The target is a bacterial 8-oxo-dGTP diphosphatase.

Target sequence: MIEVAAAIIENAQGQILIAKRKVGKSQAGLWEFPGGKIEAGETAQDCLVRELQEEMNMLIQPGERFGVNEHDYGTVQIRLIAYWATFVSGEMRLVDHDEYAWVERDELNNYIFAPADIKFVEMLV

Starting antibody Fv, numbered sequentially along each chain: VH: EVQLVQSGAEVKKPGESLKISCKGSGYEFTYSNMGWVRQMPGKGLEWMGIISPKFGKIRYSPSFQGQVTISADKSITTAYLQWSSLKASDTAMYYCARFMVQTGLAYWGQGTLVTVSS VL: DIVMTQTPLSSPVTLGQPASISCRSSQSLLGPGGRTGLSWLQQRPGQPPRLLIYDVSNRFSGVPDRFSGSGAGTDFTLKISRVEAEDVGVYYCMQDFRYPFTFGGGTKVEIK

Predicted structure:
Amino acid sequence: MIEVAAAIIENAQGQILIAKRKVGKSQAGLWEFPGGKIEAGETAQDCLVRELQEEMNMLIQPGERFGVNEHDYGTVQIRLIAYWATFVSGEMRLVDHDEYAWVERDELNNYIFAPADIKFVEMLV
Amino acid sequence: EVQLVQSGAEVKKPGESLKISCKGSGYEFTYSNMGWVRQMPGKGLEWMGIISPKFGKIRYSPSFQGQVTISADKSITTAYLQWSSLKASDTAMYYCARFMVQTGLAYWGQGTLVTVSS
Amino acid sequence: DIVMTQTPLSSPVTLGQPASISCRSSQSLLGPGGRTGLSWLQQRPGQPPRLLIYDVSNRFSGVPDRFSGSGAGTDFTLKISRVEAEDVGVYYCMQDFRYPFTFGGGTKVEIK
Repeated sequence: MIEVAAAIIENAQGQILIAKRKVGKSQAGLWEFPGGKIEAGETAQDCLVRELQEEMNMLIQPGERFGVNEHDYGTVQIRLIAYWATFVSGEMRLVDHDEYAWVERDELNNYIFAPADIKFVEMLV
Repeated sequence: EVQLVQSGAEVKKPGESLKISCKGSGYEFTYSNMGWVRQMPGKGLEWMGIISPKFGKIRYSPSFQGQVTISADKSITTAYLQWSSLKASDTAMYYCARFMVQTGLAYWGQGTLVTVSS
Repeated sequence: DIVMTQTPLSSPVTLGQPASISCRSSQSLLGPGGRTGLSWLQQRPGQPPRLLIYDVSNRFSGVPDRFSGSGAGTDFTLKISRVEAEDVGVYYCMQDFRYPFTFGGGTKVEIK
């Protein structure tokens, strides 16, 4: 079981940040909530702050836990742990994603998400 | 197994109130939104509105805004459709349907027939 | 509101022959994220609707492969390659691109 953190990031307008997985990665071309693998000795929240800085050049403030989803990809099982977060500052620079978007909740259904992320999308729409 | 079980058929008179129910099971109720669809006798499907059980947000179709009340009680995994004063034109079959992101209206209740006559 | 227009209104078909149903939306159903919010429902006589096809062309679980969907943008088609007796009923297209969701007027498929 691999533990992965994801951030449900809201801006001041209430829009949610999503990002498109980079060509060449597993699930390439699918959308997801940004995050990454939780490292040893790291909280999920610390992981999110680190990952968003590394992957997107963003400073975020994590909030309450949003939800947890365990997903079986067949060859690997993941435990995806989602937290609310707010955007604090930064100029977006993508390292590991091909695209990003700030999306109204009722527009999220118009994106195609990685399977592990779908449950969180369903809770938001 | 996902199931949506609706309350039984109703025979009412104009002016009476009514609350019909849709109980979801086999999934986490707050994970997806519940929609309501009307089908008048011999007619097609009409979207009435949808509720998010987790956040309580309700979106009515304009034709139904102010005509019905949609609600949910997540503690008993049940959605409701309610009229304060029925009209004969409310005679129809009413369906609940679970809305699933990227899939649409994947699961449907069996329907509740509401008959309103003098 | 997005208007969904289905043709034909009625499709009498000889058993074992193909059927084709068209649906046109008043605006594109292609989302900014690449999803097209178009589905097809079947309603057999006396039964609730059931989902057949989602996202234009994906068959829902348990739907026979004689049902196929195609199209893009505003023009969509449901095909039944070989109509069977159990396919009698009314077929609806539906959009979930934008609230309020809307349905086509329905197409009745019957055996002639």

All structures and binding effects described here are computed predictions, not measurements.

The first variant carries heavy-chain V101N and is predicted to bind far worse than the starting design. The valine, in CDR-H3, rests against target V121, E122 and V125 at the target's C-terminal end, and its backbone hydrogen-bonds to E122. The variant has no reliable modelled pose, so its contacts are unknown. A likely cost is placing a polar amide where a hydrocarbon side chain meets the target's valines. The starting sequence remains the working design.

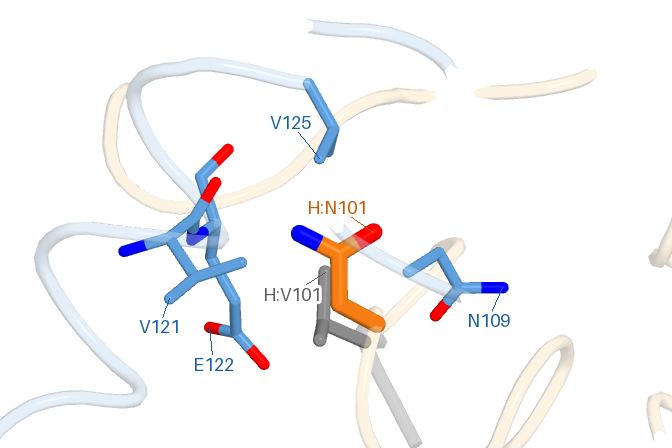
Heavy-chain V101N laid onto the starting design's pose, with the old side chain gray, the new one orange and target N109, V121, E122 and V125 blue. In every panel, a dashed line is a polar contact in that particular model; the text counts only contacts that most of the models share.

Light-chain D96S + R98K, both in CDR-L3, leaves predicted binding about the same. Serine keeps the hydrogen bond that position 96 makes to target N109, as suits a bond formed through the binder's backbone. Lysine gives up the arginine's salt bridge with target E107 and finds no lasting partner. That bridge appears dispensable, although the paired swaps could mask each other's effects. Neither is kept.

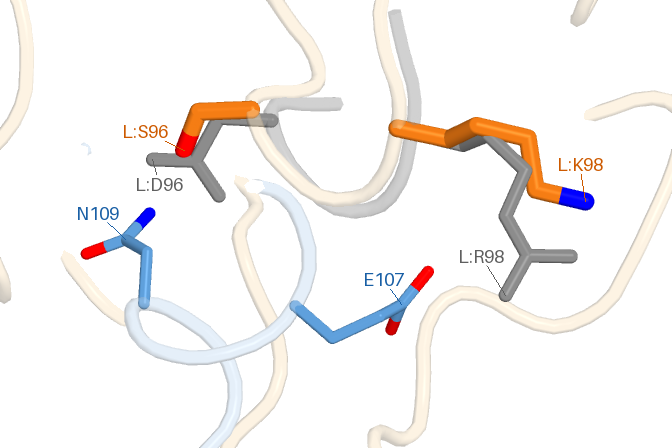
Light-chain D96S + R98K with target E107 and N109.

With heavy-chain F99Q + V101T, the antibody is predicted to bind far worse. In the working design, these CDR-H3 residues lie against target N109 and the V121, E122 and V125 patch, respectively. The variant cannot be placed on the target with confidence. Glutamine removes an aromatic ring, and threonine trades one of valine's methyls for a hydroxyl, so lost nonpolar packing is a plausible cause. The loss cannot be assigned to either swap alone, and both are dropped.

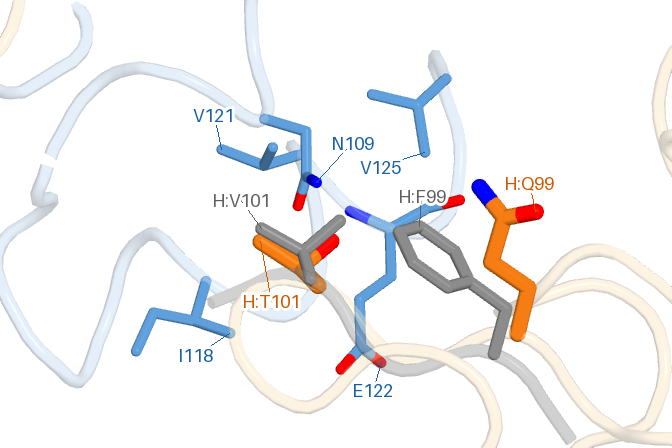
Heavy-chain F99Q + V101T with target N109, I118, V121, E122 and V125.

Light-chain G31Q is predicted to bind far worse and is set aside. This CDR-L1 glycine only grazes target N110, and the variant's pose is too uncertain to read, so direct contacts do not explain the drop. Nearby light-chain G33 and R35 both hydrogen-bond to the backbone of target N110. Glycine may give the loop the room or flexibility to approach that closely.

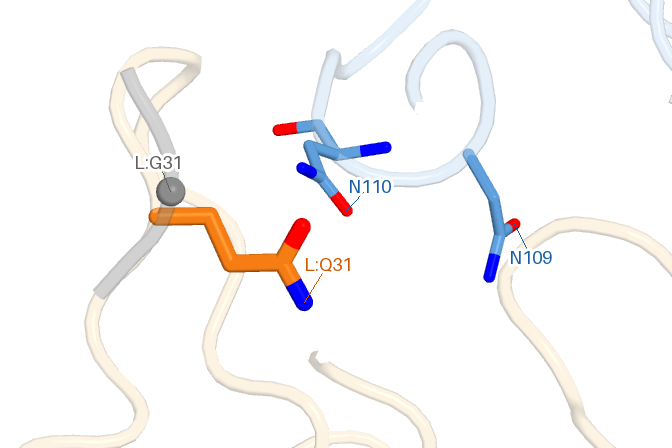
Light-chain G31Q with target N109 and N110.

The heavy-chain V101I variant is predicted to bind worse, though by less than the asparagine variant. Isoleucine preserves valine's branched, nonpolar character and adds a carbon. No dependable pose shows where that carbon goes, but the result suggests that the fit against target V121, E122 and V125 depends on size as well as hydrophobicity. The working design keeps valine.

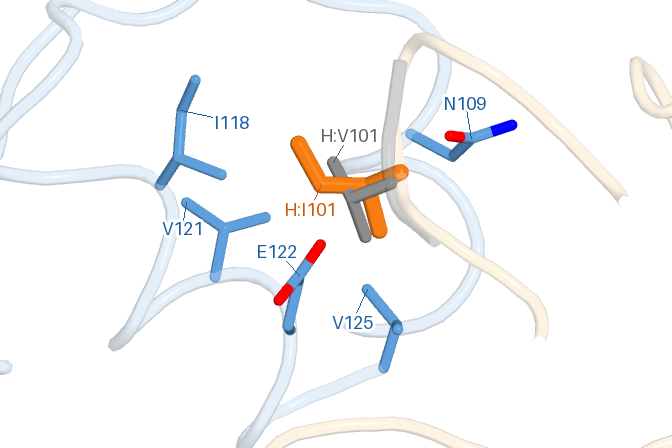
Heavy-chain V101I with target N109, I118, V121, E122 and V125.

Heavy-chain S52N, in CDR-H2, is predicted to bind far better. The serine has no consistent contact with the target, whereas asparagine hydrogen-bonds to the backbone of target M123 and V125. The target's last helix ends here, and helix ends leave backbone groups without their usual partners. The longer amide side chain probably reaches groups that serine cannot. Elsewhere, heavy-chain K57 gains a salt bridge with target D106, and light-chain R35 loses its backbone hydrogen bond to target N110. This variant becomes the working design.

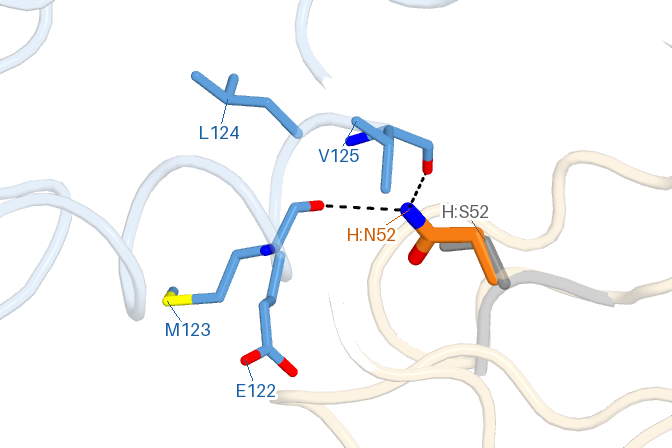
Heavy-chain S52N with target E122, M123, L124 and V125.

On that background, heavy-chain V101Y is predicted to bind far worse. The tyrosine touches target N109, F113, I118, V121 and E122 and hydrogen-bonds to the backbone of Y111 and F113, but it gives up valine's contact with V125. Its neighbours also lose out: heavy-chain Q102 no longer bonds to target F113 or touches I118, and heavy-chain S32 loses a hydrogen bond to target E122. The large ring seems to take over space that Q102 was using, so its wider reach comes at the expense of the surrounding interface. The swap is discarded.

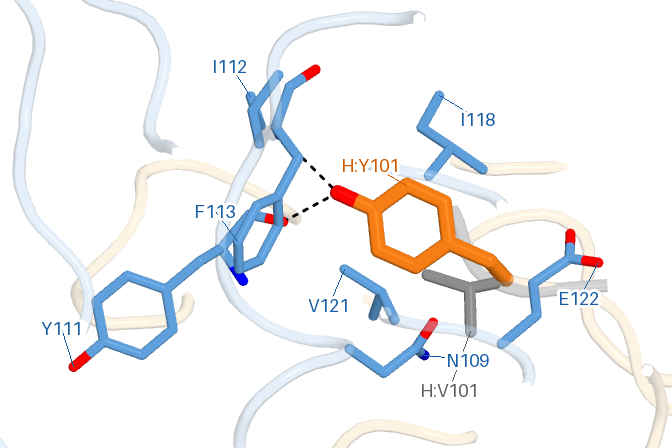
Heavy-chain V101Y with target N109, Y111, I112, F113, I118, V121 and E122.

Heavy-chain K54Y gives a variant that is predicted to bind better. The CDR-H2 lysine leans on target M123, while tyrosine covers both M123 and F66. An aromatic ring plausibly suits this methionine and phenylalanine surface better than a flexible, charged side chain. Heavy-chain F55 also picks up target L124, and light-chain R35 recovers its backbone hydrogen bond to target N110. K54Y joins S52N in the working design.

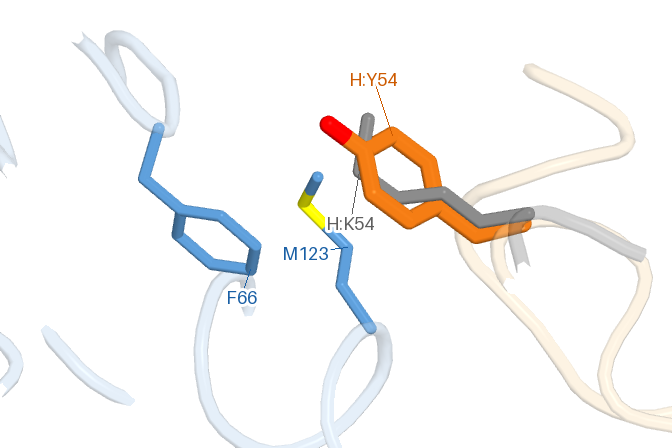
Heavy-chain K54Y with target F66 and M123.

With heavy-chain P53I + F55R in the same loop, the design is predicted to bind better. Position 53 makes no sustained target contact as either residue. At position 55, phenylalanine sits against target F66, W84 and L124, while arginine lies along R105 and L124 and hydrogen-bonds to the backbone of L124 and V125. Those bonds may offset both the lost aromatic packing and the nearby positive charge of target R105.

The surrounding contacts shift too. Heavy-chain N33 moves its hydrogen bond from the backbone of target V125 to that of E122, which heavy-chain N52 now also reaches. Heavy-chain E28 gains a salt bridge with target K119, while heavy-chain K57 loses its bridge with target D106. Removing the proline could help by letting the loop settle differently, so the credit belongs to the pair. Both swaps are carried forward.

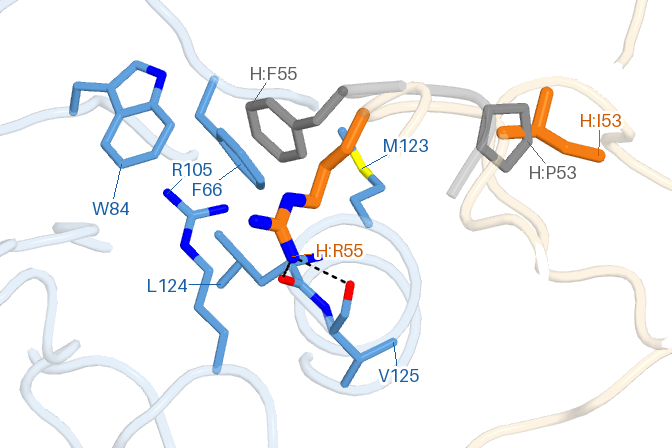
Heavy-chain P53I + F55R with target F66, W84, R105, M123, L124 and V125.

Heavy-chain Y31T makes no clear difference to predicted binding. At this CDR-H1 position, threonine meets target K119 and M123 just as tyrosine does, which suggests that the contact does not need a large ring. The working design retains tyrosine.

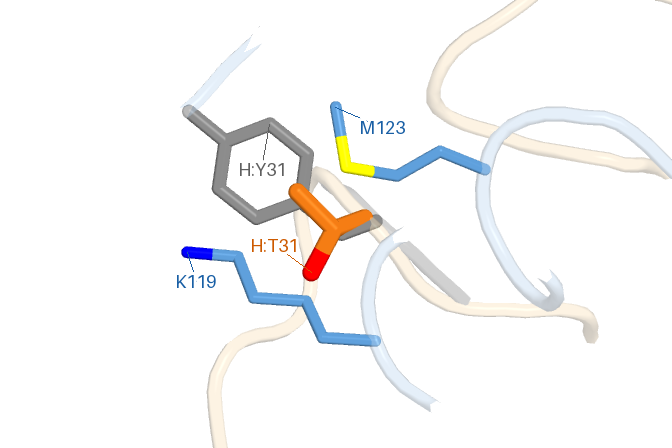
Heavy-chain Y31T with target K119 and M123.

Light-chain P32Q is predicted to bind about as well as the working design and is not adopted. Both residues rest against target Y111. CDR-L1 apparently does without proline's rigidity here, and it accepts a glutamine that is poorly tolerated one position earlier.

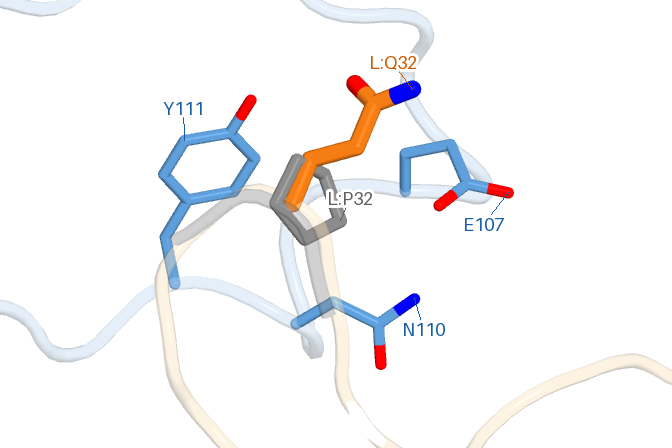
Light-chain P32Q with target E107, N110 and Y111.

For heavy-chain Q102R, predicted binding is essentially unchanged. Arginine keeps this CDR-H3 position's backbone hydrogen bond to target N109 and its contact with I112, but loses glutamine's contact with I118 and its bond to the F113 backbone. Heavy-chain V101 now touches target I118, while heavy-chain F99 and light-chain D96 lose their contacts with target N109. The contacts do not fully explain why these losses cost so little. Glutamine stays.

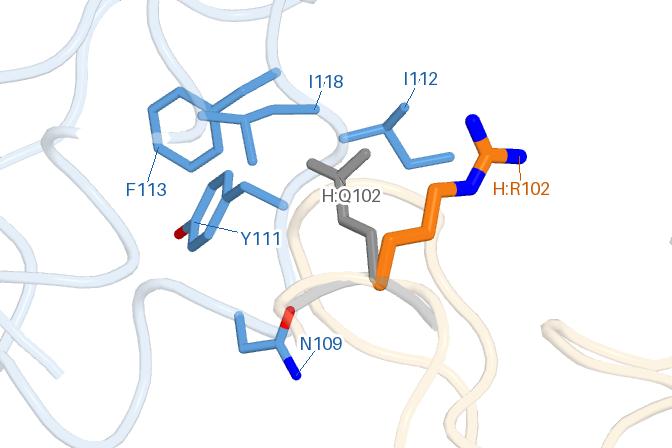
Heavy-chain Q102R with target N109, Y111, I112, F113 and I118.

The light-chain G34N variant is predicted to bind about the same. Glycine and asparagine alike only brush target N110 and I112, so this CDR-L1 position seems to have room for a side chain without gaining anything from this one. The working design is unchanged.

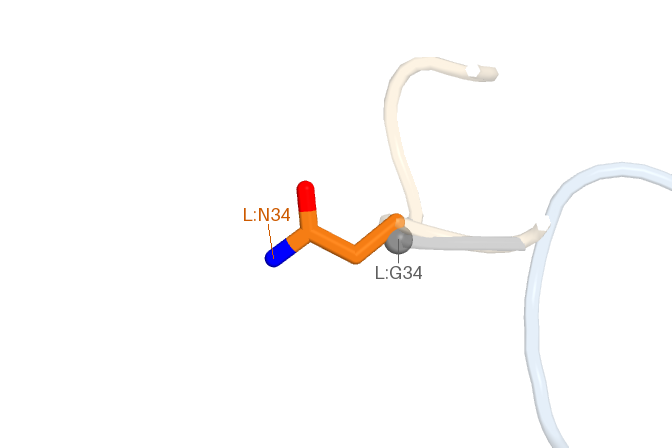
Light-chain G34N, with no target residue close enough to be drawn.

Light-chain F97Y, in CDR-L3, leaves predicted binding level with the working design. Either ring lies against target N110, and the hydrogen bond from the binder's backbone to that residue persists. The added hydroxyl finds no evident partner, and the swap is not kept.

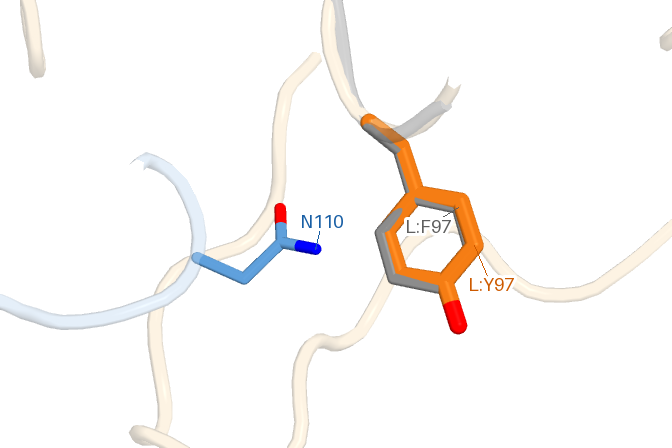
Light-chain F97Y with target N110.

The best design overall carries heavy-chain S52N + P53I + K54Y + F55R. It is predicted to bind far better than the starting design, and its interface is modelled with confidence.

Final sequence: VH: EVQLVQSGAEVKKPGESLKISCKGSGYEFTYSNMGWVRQMPGKGLEWMGIINIYRGKIRYSPSFQGQVTISADKSITTAYLQWSSLKASDTAMYYCARFMVQTGLAYWGQGTLVTVSS VL: DIVMTQTPLSSPVTLGQPASISCRSSQSLLGPGGRTGLSWLQQRPGQPPRLLIYDVSNRFSGVPDRFSGSGAGTDFTLKISRVEAEDVGVYYCMQDFRYPFTFGGGTKVEIK

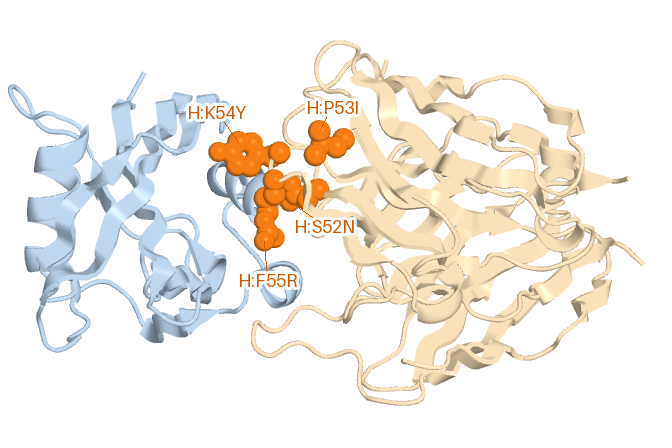
The whole final complex, with the target pale blue, the binder pale orange and the side chains that differ from the start shown as orange spheres.

The predictions favor a binder that hydrogen-bonds to the target's C-terminal backbone, from E122 to V125, and covers the nonpolar surface beside it. In CDR-H2, that means asparagine at heavy-chain 52 for the backbone and tyrosine at 54 for target F66 and M123. Isoleucine at heavy-chain 53 and arginine at 55 are supported only as a pair. Heavy-chain 101 favors a compact, nonpolar valine against target V121 and V125.

The rest of the interface lies largely along target D106 to F113, where heavy-chain F99 and Q102 and the CDR-L1 and CDR-L3 loops gather around target N109 and N110, often bonding through their own backbones. Here the predictions favor keeping glycine at light-chain 31. Phenylalanine is the cautious choice at heavy-chain 99, which is never changed alone. Heavy-chain 31 and 102 and light-chain 32, 34 and 97 tolerate the swaps tried, as do light-chain 96 and 98 together. The predictions argue against a polar or larger residue at heavy-chain 101, a long side chain such as glutamine at light-chain 31, and added bulk that makes new contacts by displacing those of its neighbours.